Antibody Substitutions at an Lrp/AsnC Ligand Binding Domain from Roseovarius

The target is the Lrp/AsnC ligand binding domain-containing protein from Roseovarius, and the binder is an antibody Fv. H: marks its heavy chain and L: its light chain, each numbered sequentially from its first residue; all other residue names belong to the target. The structures and binding effects discussed here are all calculated, and none has been measured.

Target sequence: MRCVFVNIRCRPGTTYTVAEKIALRELHSELYSTSGPFDLLLKLYIPEDEDVGKFINDGLLGIDGIERTETTLTFKAF

Starting design: VH: EVQLQQSGTVLARPGASVKMSCEASGYTSTSSYDHWLKKRPGQGLEWIGTIADVYGVASYNQRFKGKAKLTAVTSTSTAYMELSSLTNEDSAVYYCTRLYFSGSDPKYYSYWGQGTTLTVSS VL: DIQMTQTTSSLSASLGDRVTISCRASQDVGFKVTWYQQKPDGTVKLLIYYSSVLQSGVPSRFSGSGSGTDYSLTISNLEQEDVANYFCQQNYLDSWTFGGGTKLEIK

This is the structural model for those sequences.
């Protein structure tokens, strides 16, 4: 399993609704609200042989309120 | 180890309501997602809905909106499903299940209750 | 609703055989396919999630594959304890649907 982090920018007023949708889809191992240029930080695990972009896009498909995402791949946990 | 214990067999009349429970014991996280499923003889499983107890939010299969109501009590680690306006079509075995990733460990967890049998007869 | 179809409702095989159980989705489900085993006593066990990831504690003779709309479960070196009903499930987006199941018997 590969660990990936996704920052999510939400349309004003939609952050909690987006978080609830993500939670009900069980996409994440951890989900946090954040300060700064993004509203949510999503930690998830992806199978090694999966297309990361497709996996994340499919996981978030149809959630109203997501404006943009930024994905951070990880290489090594210390 | 988590165990899901469901409430006992229910016999009910048409038009009544019934509330059944699913209690988690053993290791429990502060957040959980309880999924409810219906199984009738000769048919596949049907998903009724999911409740995220930390958020107090439920998502329903459209076919069960107005039929099923999902609630949860975090302090007792217990989820509930209430079925209303019962008919013979509601006679089934109902399962609760929890499927999730741990936040600190890339392990996927799968726990199933033993099922609650509901019989609706006139 | 996304339909999950298992066209084979029952399958008979011999000990040591390799069997493949198919599941077709009515649309692309993004690898969000899970395989379950239900024993005759009613006990349900998750075997494979994300189409191909083996659940912890499940024997390596079970494997899953597929993409898009076509998915399969393979059981190698069939054992007597594998007599069960096998069904697929999708949890793409906000809903779950299940295949009708394939009953495996040993002849």
């Amino acid at each position: 399993m590969r660990c990936v982090f996704v920052n999510i920018r939400c349309r004003p007023g939609t952050t909690y609704t987006v978080a609830e949708k993500i939670a009900l889809r069980e996409l994440h191992s951890e989900l946090y609200s954040t300060s700064g240029p993004f509203d949510l930080l999503l930690k998830l695990y992806i199978p090694e042989d999966e297309d990361v972009g497709k996996f994340i896009n499919d996981g978030l498909l149809g959630i109203d309120g997501i404006e943009r995402t930024e994905t951070t791949l990880t290489f090594k946990a210390f | 180890e988590v165990q899901l214990q469901q409430s006992g067999t229910v016999l009910a009349r048409p038009g009544a309501s019934v509330k059944m429970s699913c209690e988690a014991s053993g290791y429990t996280s502060t957040s959980s997602y309880d999924h409810w499923l219906k199984k009738r003889p000769g048919q596949g499983l049907e998903w009724i809905g999911t409740i995220a107890d930390v958020y107090g939010v439920a998502s329903y299969n459209q076919r069960f909106k107005g039929k099923a109501k999902l609630t949860a009590v975090t302090s007792t680690s217990t989820a509930y499903m209430e079925l209303s306006s019962l008919t013979n079509e509601d006679s089934a075995v109902y399962y609760c299940t929890r499927l999730y990733f741990s936040g600190s460990d890339p392990k996927y967890y799968s726990y199933w209750g033993q099922g609650t049998t509901l019989t609706v007869s006139s | 609703d996304i339909q999950m179809t298992q066209t084979t409702s029952s399958l008979s095989a011999s000990l040591g055989d390799r069997v493949t159980i198919s599941c077709r989705a009515s649309q692309d489900v993004g690898f969000k396919v899970t395989w379950y085993q239900q024993k005759p006593d009613g006990t349900v066990k998750l075997l494979i999630y994300y189409s191909s990831v083996l659940q912890s504690g499940v024997p390596s003779r079970f494997s899953g594959s597929g993409s898009g709309t076509d998915y399969s479960l393979t059981i190698s070196n069939l054992e007597q304890e594998d007599v069960a009903n096998y069904f697929c499930q999708q949890n793409y987006l906000d809903s779950w649907t299940f295949g009708g199941g394939t009953k495996l018997e040993i002849k």

The first mutant combines H:F101→G/H:G103→S/H:S104→N in CDR-H3 with L:Y50→R in CDR-L2. The predicted binding call for this set against the target is a large loss, so the starting design stands. There, H:F101 rests against M1, the backbone of H:G103 hydrogen-bonds to K43, and L:Y50 covers M1, P47 and F55. In the mutant none of the four positions can be placed reliably against the target. Putting a charged arginine over a mostly greasy patch may contribute, but the four substitutions are not separated.

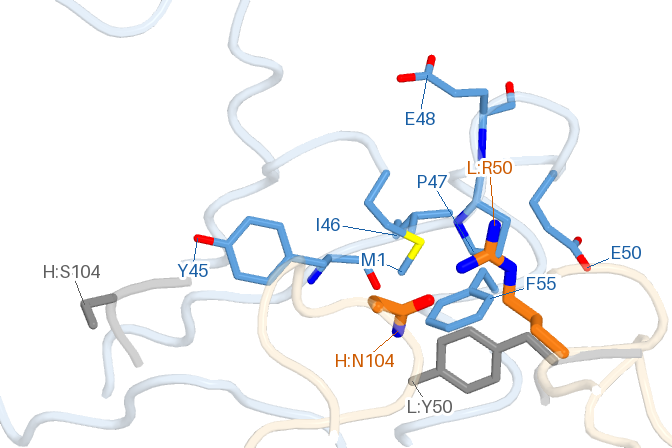
Close-up of L:Y50→R and H:S104→N laid onto the earlier design's pose, with the old side chains gray, the new ones orange and the target's residues, among them M1, Y45, P47 and F55, blue. Throughout, dashed lines are the polar contacts of just the one model drawn; the description keeps to bonds found in a majority of the models.

The second mutant carries one substitution in CDR-L3, L:Y92→F. Were the binder to take it on, the predicted result would be essentially no change in binding, and the starting design is kept. L:Y92 both hydrogen-bonds to D58 and lies against it. Phenylalanine cannot make that hydrogen bond, but it keeps the contact with D58 and adds one with L61. The extra nonpolar contact may offset the lost polar one.

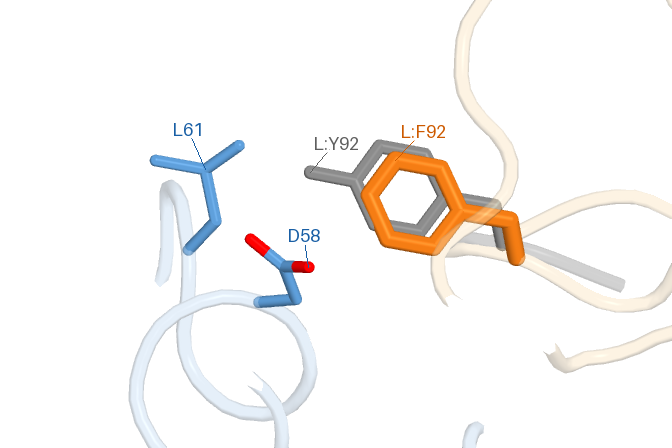
Close-up of L:Y92→F, with target residues D58 and L61.

Next comes H:S59→I in CDR-H2. The predicted affinity of this mutant, set against the best design so far, comes out behind, and the substitution is dropped. H:S59 touches L24; isoleucine touches both L24 and E20. Elsewhere, H:Y33 loses E26, H:Y55 loses A23, and the salt bridge from L:D28 to K54 disappears. The gain at position 59 may therefore be outweighed by losses around it.

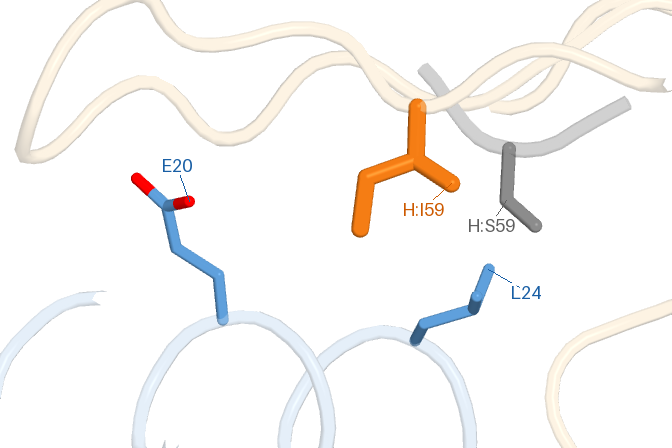
Close-up of H:S59→I, with target residues E20 and L24.

The fourth mutant joins H:G103→P/H:P106→G/H:Y108→R in CDR-H3 with L:S51→K in CDR-L2. This set is a predicted gain for binding, and all four substitutions are carried forward. H:P103 keeps the backbone hydrogen bond to K43 and gains contact with E30, while H:G106 gives up most of what H:P106 had with M1 and Y45. H:R108 and L:K51 replace residues with no steady contact: the arginine side chain hydrogen-bonds to the backbone of E26, and the lysine forms a salt bridge with E50. The new polar and charged contacts plausibly help, though no single substitution can be credited.

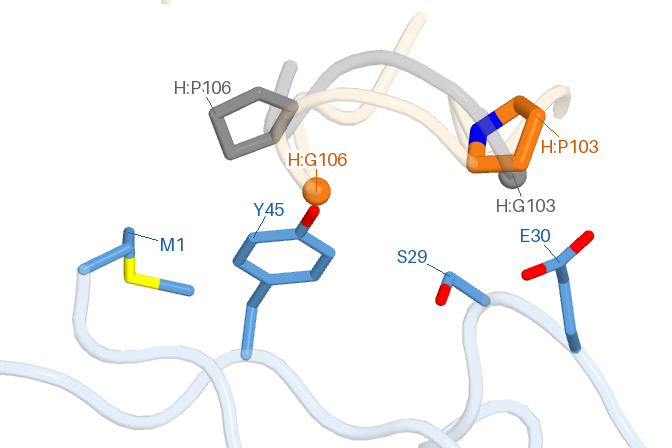
Close-up of H:G103→P and H:P106→G, with target residues M1, S29, E30 and Y45.

The fifth mutant has H:F101→I, at the CDR-H3 position already seen in the first. The predicted verdict is improved binding, and isoleucine joins the best design so far. The phenylalanine here lies against H28 and S29; the isoleucine lies against E26 and S29. Since this substitution stands alone, the gain belongs to it. A smaller, nonaromatic side chain may simply suit this spot better.

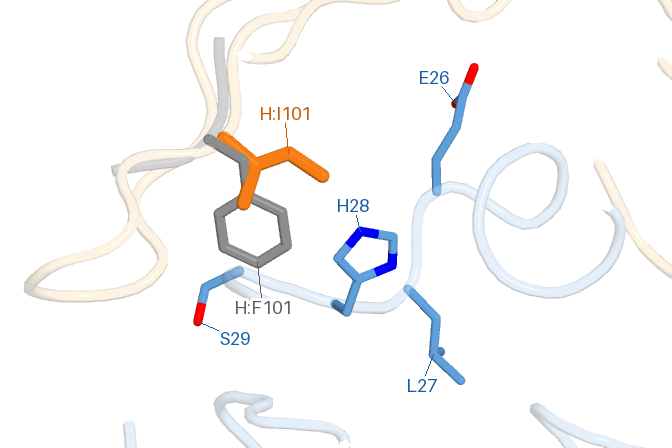
Close-up of H:F101→I, with target residues E26, L27, H28 and S29.

H:L99→N changes another CDR-H3 residue. The predicted binding call against the target is a loss, and leucine stays. H:L99 makes a nonpolar contact with E26. Asparagine keeps contact and adds a hydrogen bond to the same residue, while H:R108 gains a salt bridge with it. Yet L:V53 loses M1 and L:L93 loses L61. The added polar contacts apparently do not repay the loss of nonpolar ones.

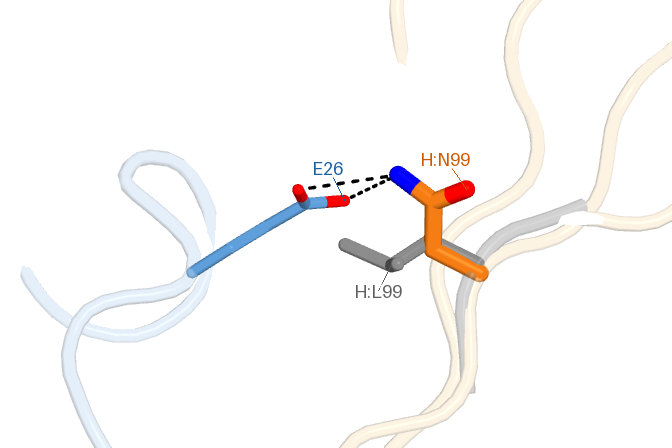
Close-up of H:L99→N, with target residue E26.

The next mutant pairs H:S104→P/H:D105→S, further along CDR-H3. Were the binder to take on both, the predicted result would be a loss of binding, so neither is kept. Position 104 holds its backbone hydrogen bond to Y45 before and after, and position 105 makes only slight contact with Y45 in either form. The contacts do not explain the result.

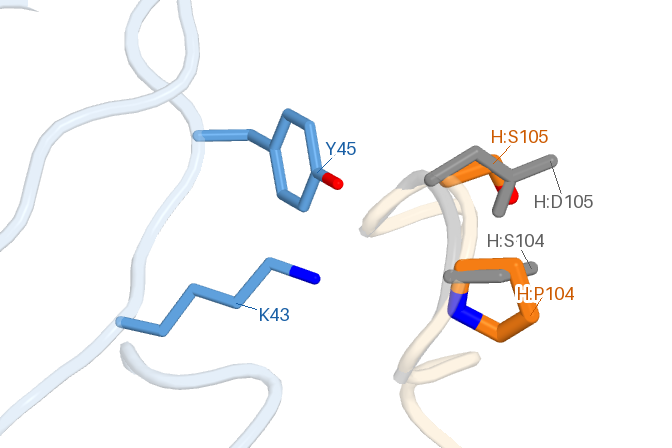
Close-up of H:S104→P and H:D105→S, with target residues K43 and Y45.

Four CDR-H3 substitutions come together in H:L99→R/H:I101→L/H:S102→A/H:G106→N. The predicted affinity of this mutant, set against the best design so far, comes out behind, and the set is dropped. H:R99 forms a salt bridge with E26, H:L101 shifts from E26 to H28 while keeping S29, and H:N106 reaches M1 and Y45. H:A102 loses a slight touch on S29. In CDR-H1, however, H:Y33 and H:H35 both lose hydrogen bonds, to the backbone of A23 and to E26. The new salt bridge may not make up for these, and the four effects remain entangled.

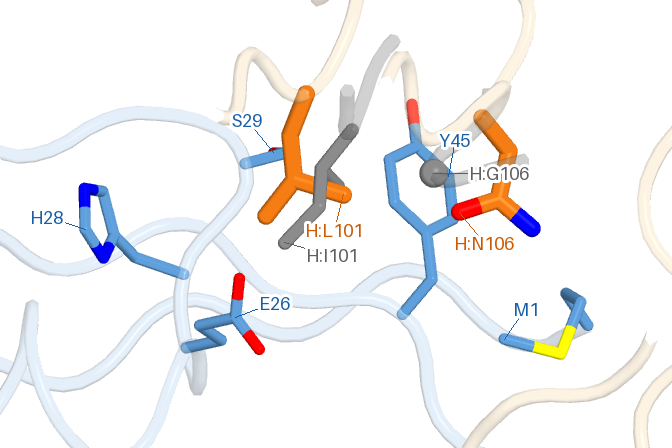
Close-up of H:I101→L and H:G106→N, with target residues M1, E26, H28, S29 and Y45.

The ninth mutant spreads across both chains: H:V57→I in CDR-H2, L:F31→Y in CDR-L1, and L:K51→I/L:S52→G in CDR-L2. The set is predicted to be roughly binding-neutral, and the best design so far is unchanged. H:I57 repeats valine's contacts with E20 and L24. L:I51 cannot keep lysine's salt bridge with E50, but L:Y31 now hydrogen-bonds to E50 and also touches K54 and F55. L:G52 gives up a marginal contact with D49. One polar link to E50 may be standing in for the other.

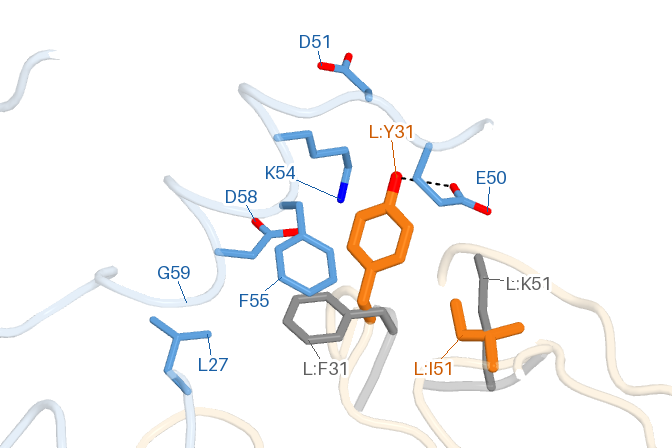
Close-up of L:F31→Y and L:K51→I, with target residues including L27, E50, K54, F55 and D58.

Now H:Y33→I in CDR-H1, H:Y55→W in CDR-H2, H:D105→Y in CDR-H3 and L:F31→S in CDR-L1 are made together. The predicted verdict is reduced binding, and none is kept. H:I33 still touches A23 and E26 but loses tyrosine's hydrogen bond to the backbone of A23. H:W55 adds A19 to E20 and A23, and H:Y105 makes a backbone hydrogen bond to Y45. L:S31 trades contacts with L27, F55 and D58 for a hydrogen bond to E50, while H:V57 and H:S59 both lose L24. Lost nonpolar contact is a plausible cause, but the set hides which substitution matters.

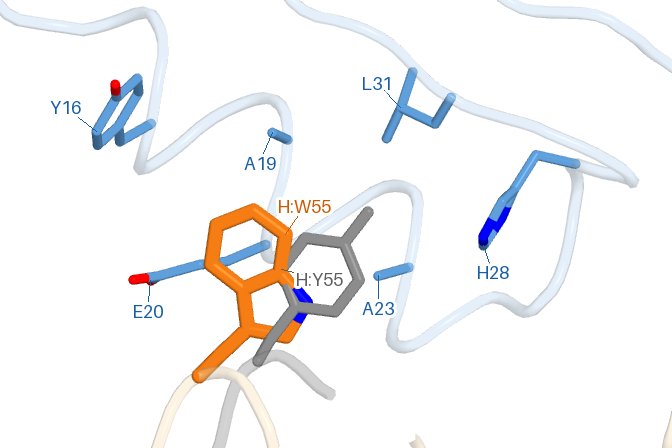
Close-up of H:Y55→W, with target residues including A19, E20, A23 and H28.

The eleventh mutant changes CDR-H2 with H:Y55→L/H:V57→L and CDR-H3 with H:L99→S/H:S104→E. The predicted binding call against the target is a loss, and the set is dropped. H:Y55 gives up E20 and A23, and H:V57 gives up E20 and L24; both leucines turn towards Y16. H:S99 hydrogen-bonds to E26 in place of leucine's nonpolar contact, and position 104 keeps its backbone hydrogen bond to Y45. H:Y33 and H:H35 again lose their hydrogen bonds. The broad loss of CDR-H1 and CDR-H2 contacts probably matters, without singling out one substitution.

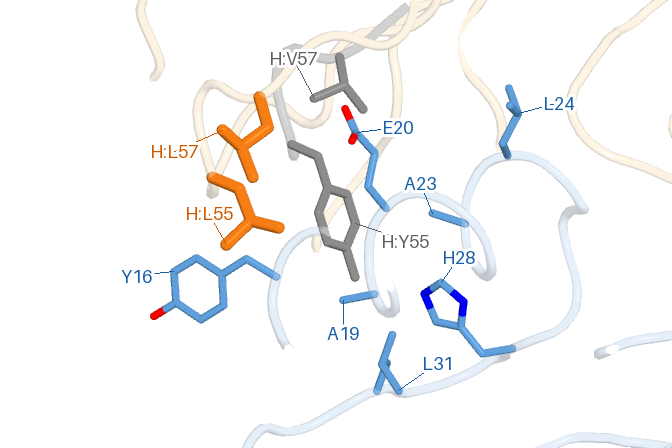
Close-up of H:Y55→L and H:V57→L, with target residues including Y16, E20, A23 and L24.

H:S59→R in CDR-H2 is paired with H:D105→E in CDR-H3. Were the binder to take on both, the predicted result would be about no change in binding, and the best design so far stays. H:R59 touches L24 as serine does, and H:E105 grazes Y45 as aspartate does. With the contacts preserved, a neutral result is unsurprising.

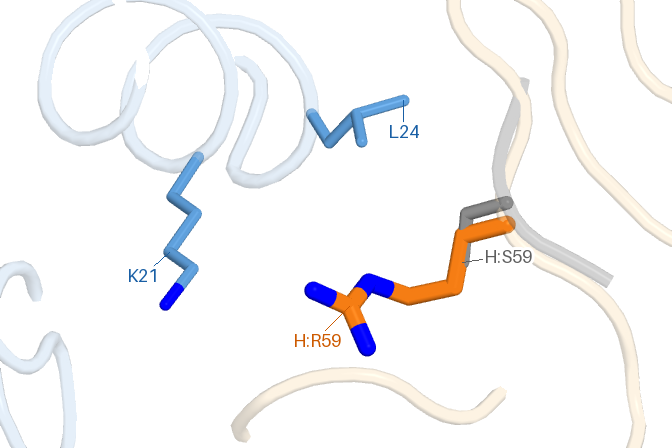
Close-up of H:S59→R, with target residues K21 and L24.

H:Y33→Q tests the CDR-H1 tyrosine alone. The predicted affinity of this mutant, set against the best design so far, comes out about even, and tyrosine remains. Glutamine loses the hydrogen bond to the backbone of A23 but still touches A23 and E26. Nearby, H:T50 and H:A52 gain L24, and H:I101 gains H28, which may compensate.

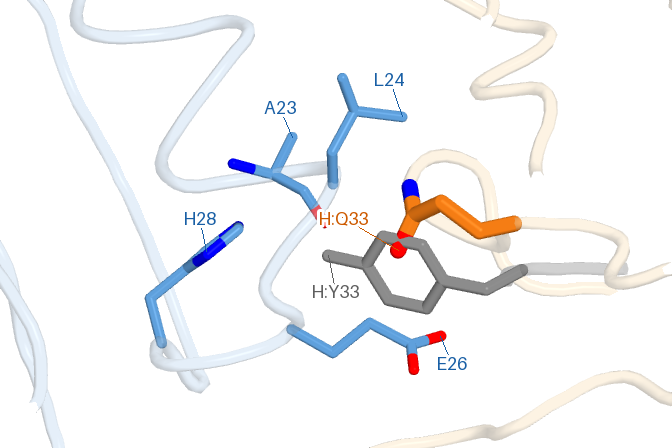
Close-up of H:Y33→Q, with target residues A23, L24, E26 and H28.

The fourteenth mutant changes the light chain twice, with L:G30→S in CDR-L1 and L:W96→R in CDR-L3. The pair is a predicted gain for binding, and both substitutions are carried forward. L:G30 has no steady contact, whereas L:S30 hydrogen-bonds to D58. L:W96 only grazes E26, whereas L:R96 forms a salt bridge with it and hydrogen-bonds to the backbone of L24. A positive charge beside an acidic residue is a likely help, though the two substitutions are not separated.

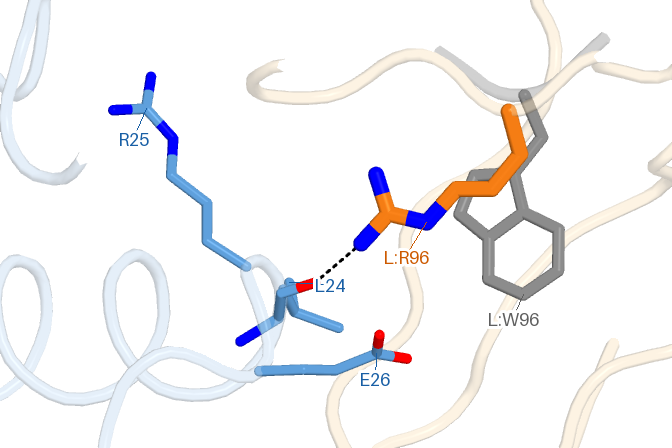
Close-up of L:W96→R, with target residues L24, R25 and E26.

H:K107→W in CDR-H3 is combined with L:S30→Y/L:F31→H in CDR-L1 and L:S52→H in CDR-L2. The predicted verdict is reduced binding, and the set is dropped. L:Y30 touches D58 without serine's hydrogen bond. L:H31 hydrogen-bonds to E50 but loses F55, and L:H52 hydrogen-bonds to D49. H:W107 loses a slight contact with M1, L:Y49 also leaves M1, and L:K51 loses its salt bridge with E50. The new hydrogen bonds may not cover these losses, whose individual weights are unknown.

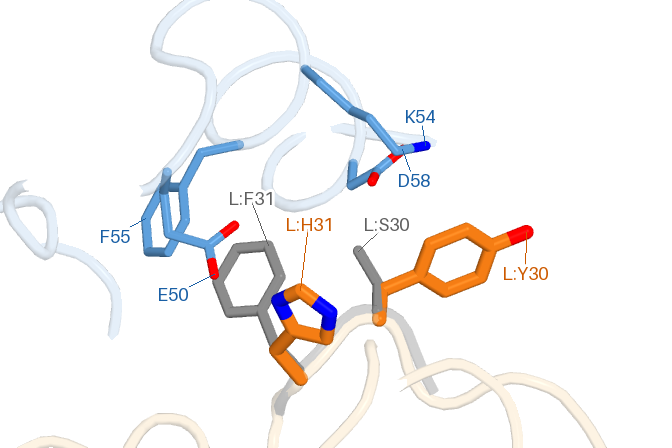
Close-up of L:F31→H and L:S30→Y, with target residues E50, K54, F55 and D58.

The last mutant has H:S102→I in CDR-H3. The predicted binding call against the target is about no change, and serine stays. Both side chains only skim S29, although the backbone of neighboring H:P103 gains a hydrogen bond to S29. A side chain with so little contact has little to offer, greasy or polar.

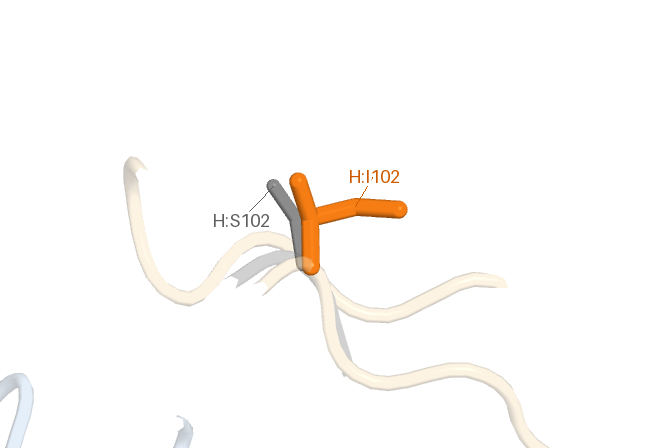
Close-up of H:S102→I, with no target residue close enough to be drawn.

The best design overall is therefore the fourteenth mutant, which also holds the substitutions carried forward from the fourth and fifth. It is predicted to bind far better than the starting design.

Final design: VH: EVQLQQSGTVLARPGASVKMSCEASGYTSTSSYDHWLKKRPGQGLEWIGTIADVYGVASYNQRFKGKAKLTAVTSTSTAYMELSSLTNEDSAVYYCTRLYISPSDGKRYSYWGQGTTLTVSS VL: DIQMTQTTSSLSASLGDRVTISCRASQDVSFKVTWYQQKPDGTVKLLIYYKSVLQSGVPSRFSGSGSGTDYSLTISNLEQEDVANYFCQQNYLDSRTFGGGTKLEIK

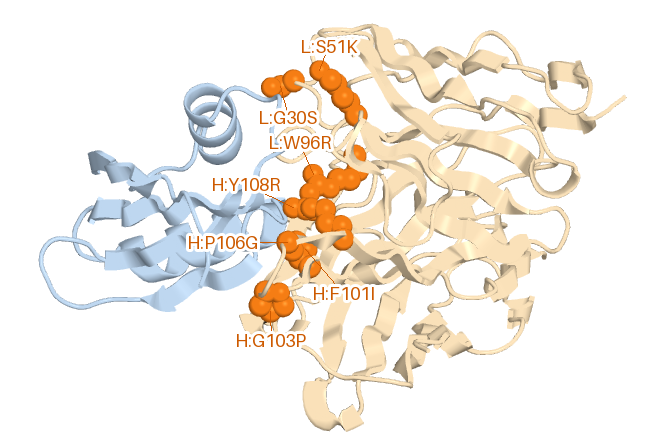
The whole final complex, with the target pale blue, the binder pale orange and the side chains that differ from the start shown as orange spheres.

What does this target want from a binder? The predictions favor treating E26 as a central anchor. In the final model H:H35 hydrogen-bonds to it, L:R96 forms a salt bridge with it, and H:L99 supplies nonpolar contact. Position H:99 looks best left as leucine: asparagine alone is predicted to weaken binding, and arginine and serine appear only in losing sets. At H:101, isoleucine is favored over phenylalanine.

Around E20, A23 and L24, the predictions favor keeping H:Y55 and H:V57, although their replacements were tried only in groups. H:S59 should not become isoleucine, while arginine there is tolerated alongside H:D105→E. H:Y33 has some freedom, since glutamine is about neutral.

On the light chain, L:Y50 covers the M1, P47 and F55 patch, where a charged replacement is a risk, though an unproven one. L:F31 suits a large aromatic ring: tyrosine sits in a neutral set, serine and histidine in losing ones. L:K51 pairs with E50, a useful but perhaps replaceable link. L:D94 pairs with R25, and L:S30 hydrogen-bonds to D58.

Above all, the predictions warn against trading nonpolar contact for a new hydrogen bond or salt bridge. Charge appears most promising where the earlier side chain did little, as at H:108, L:51 and L:96, though each of those gains came in company.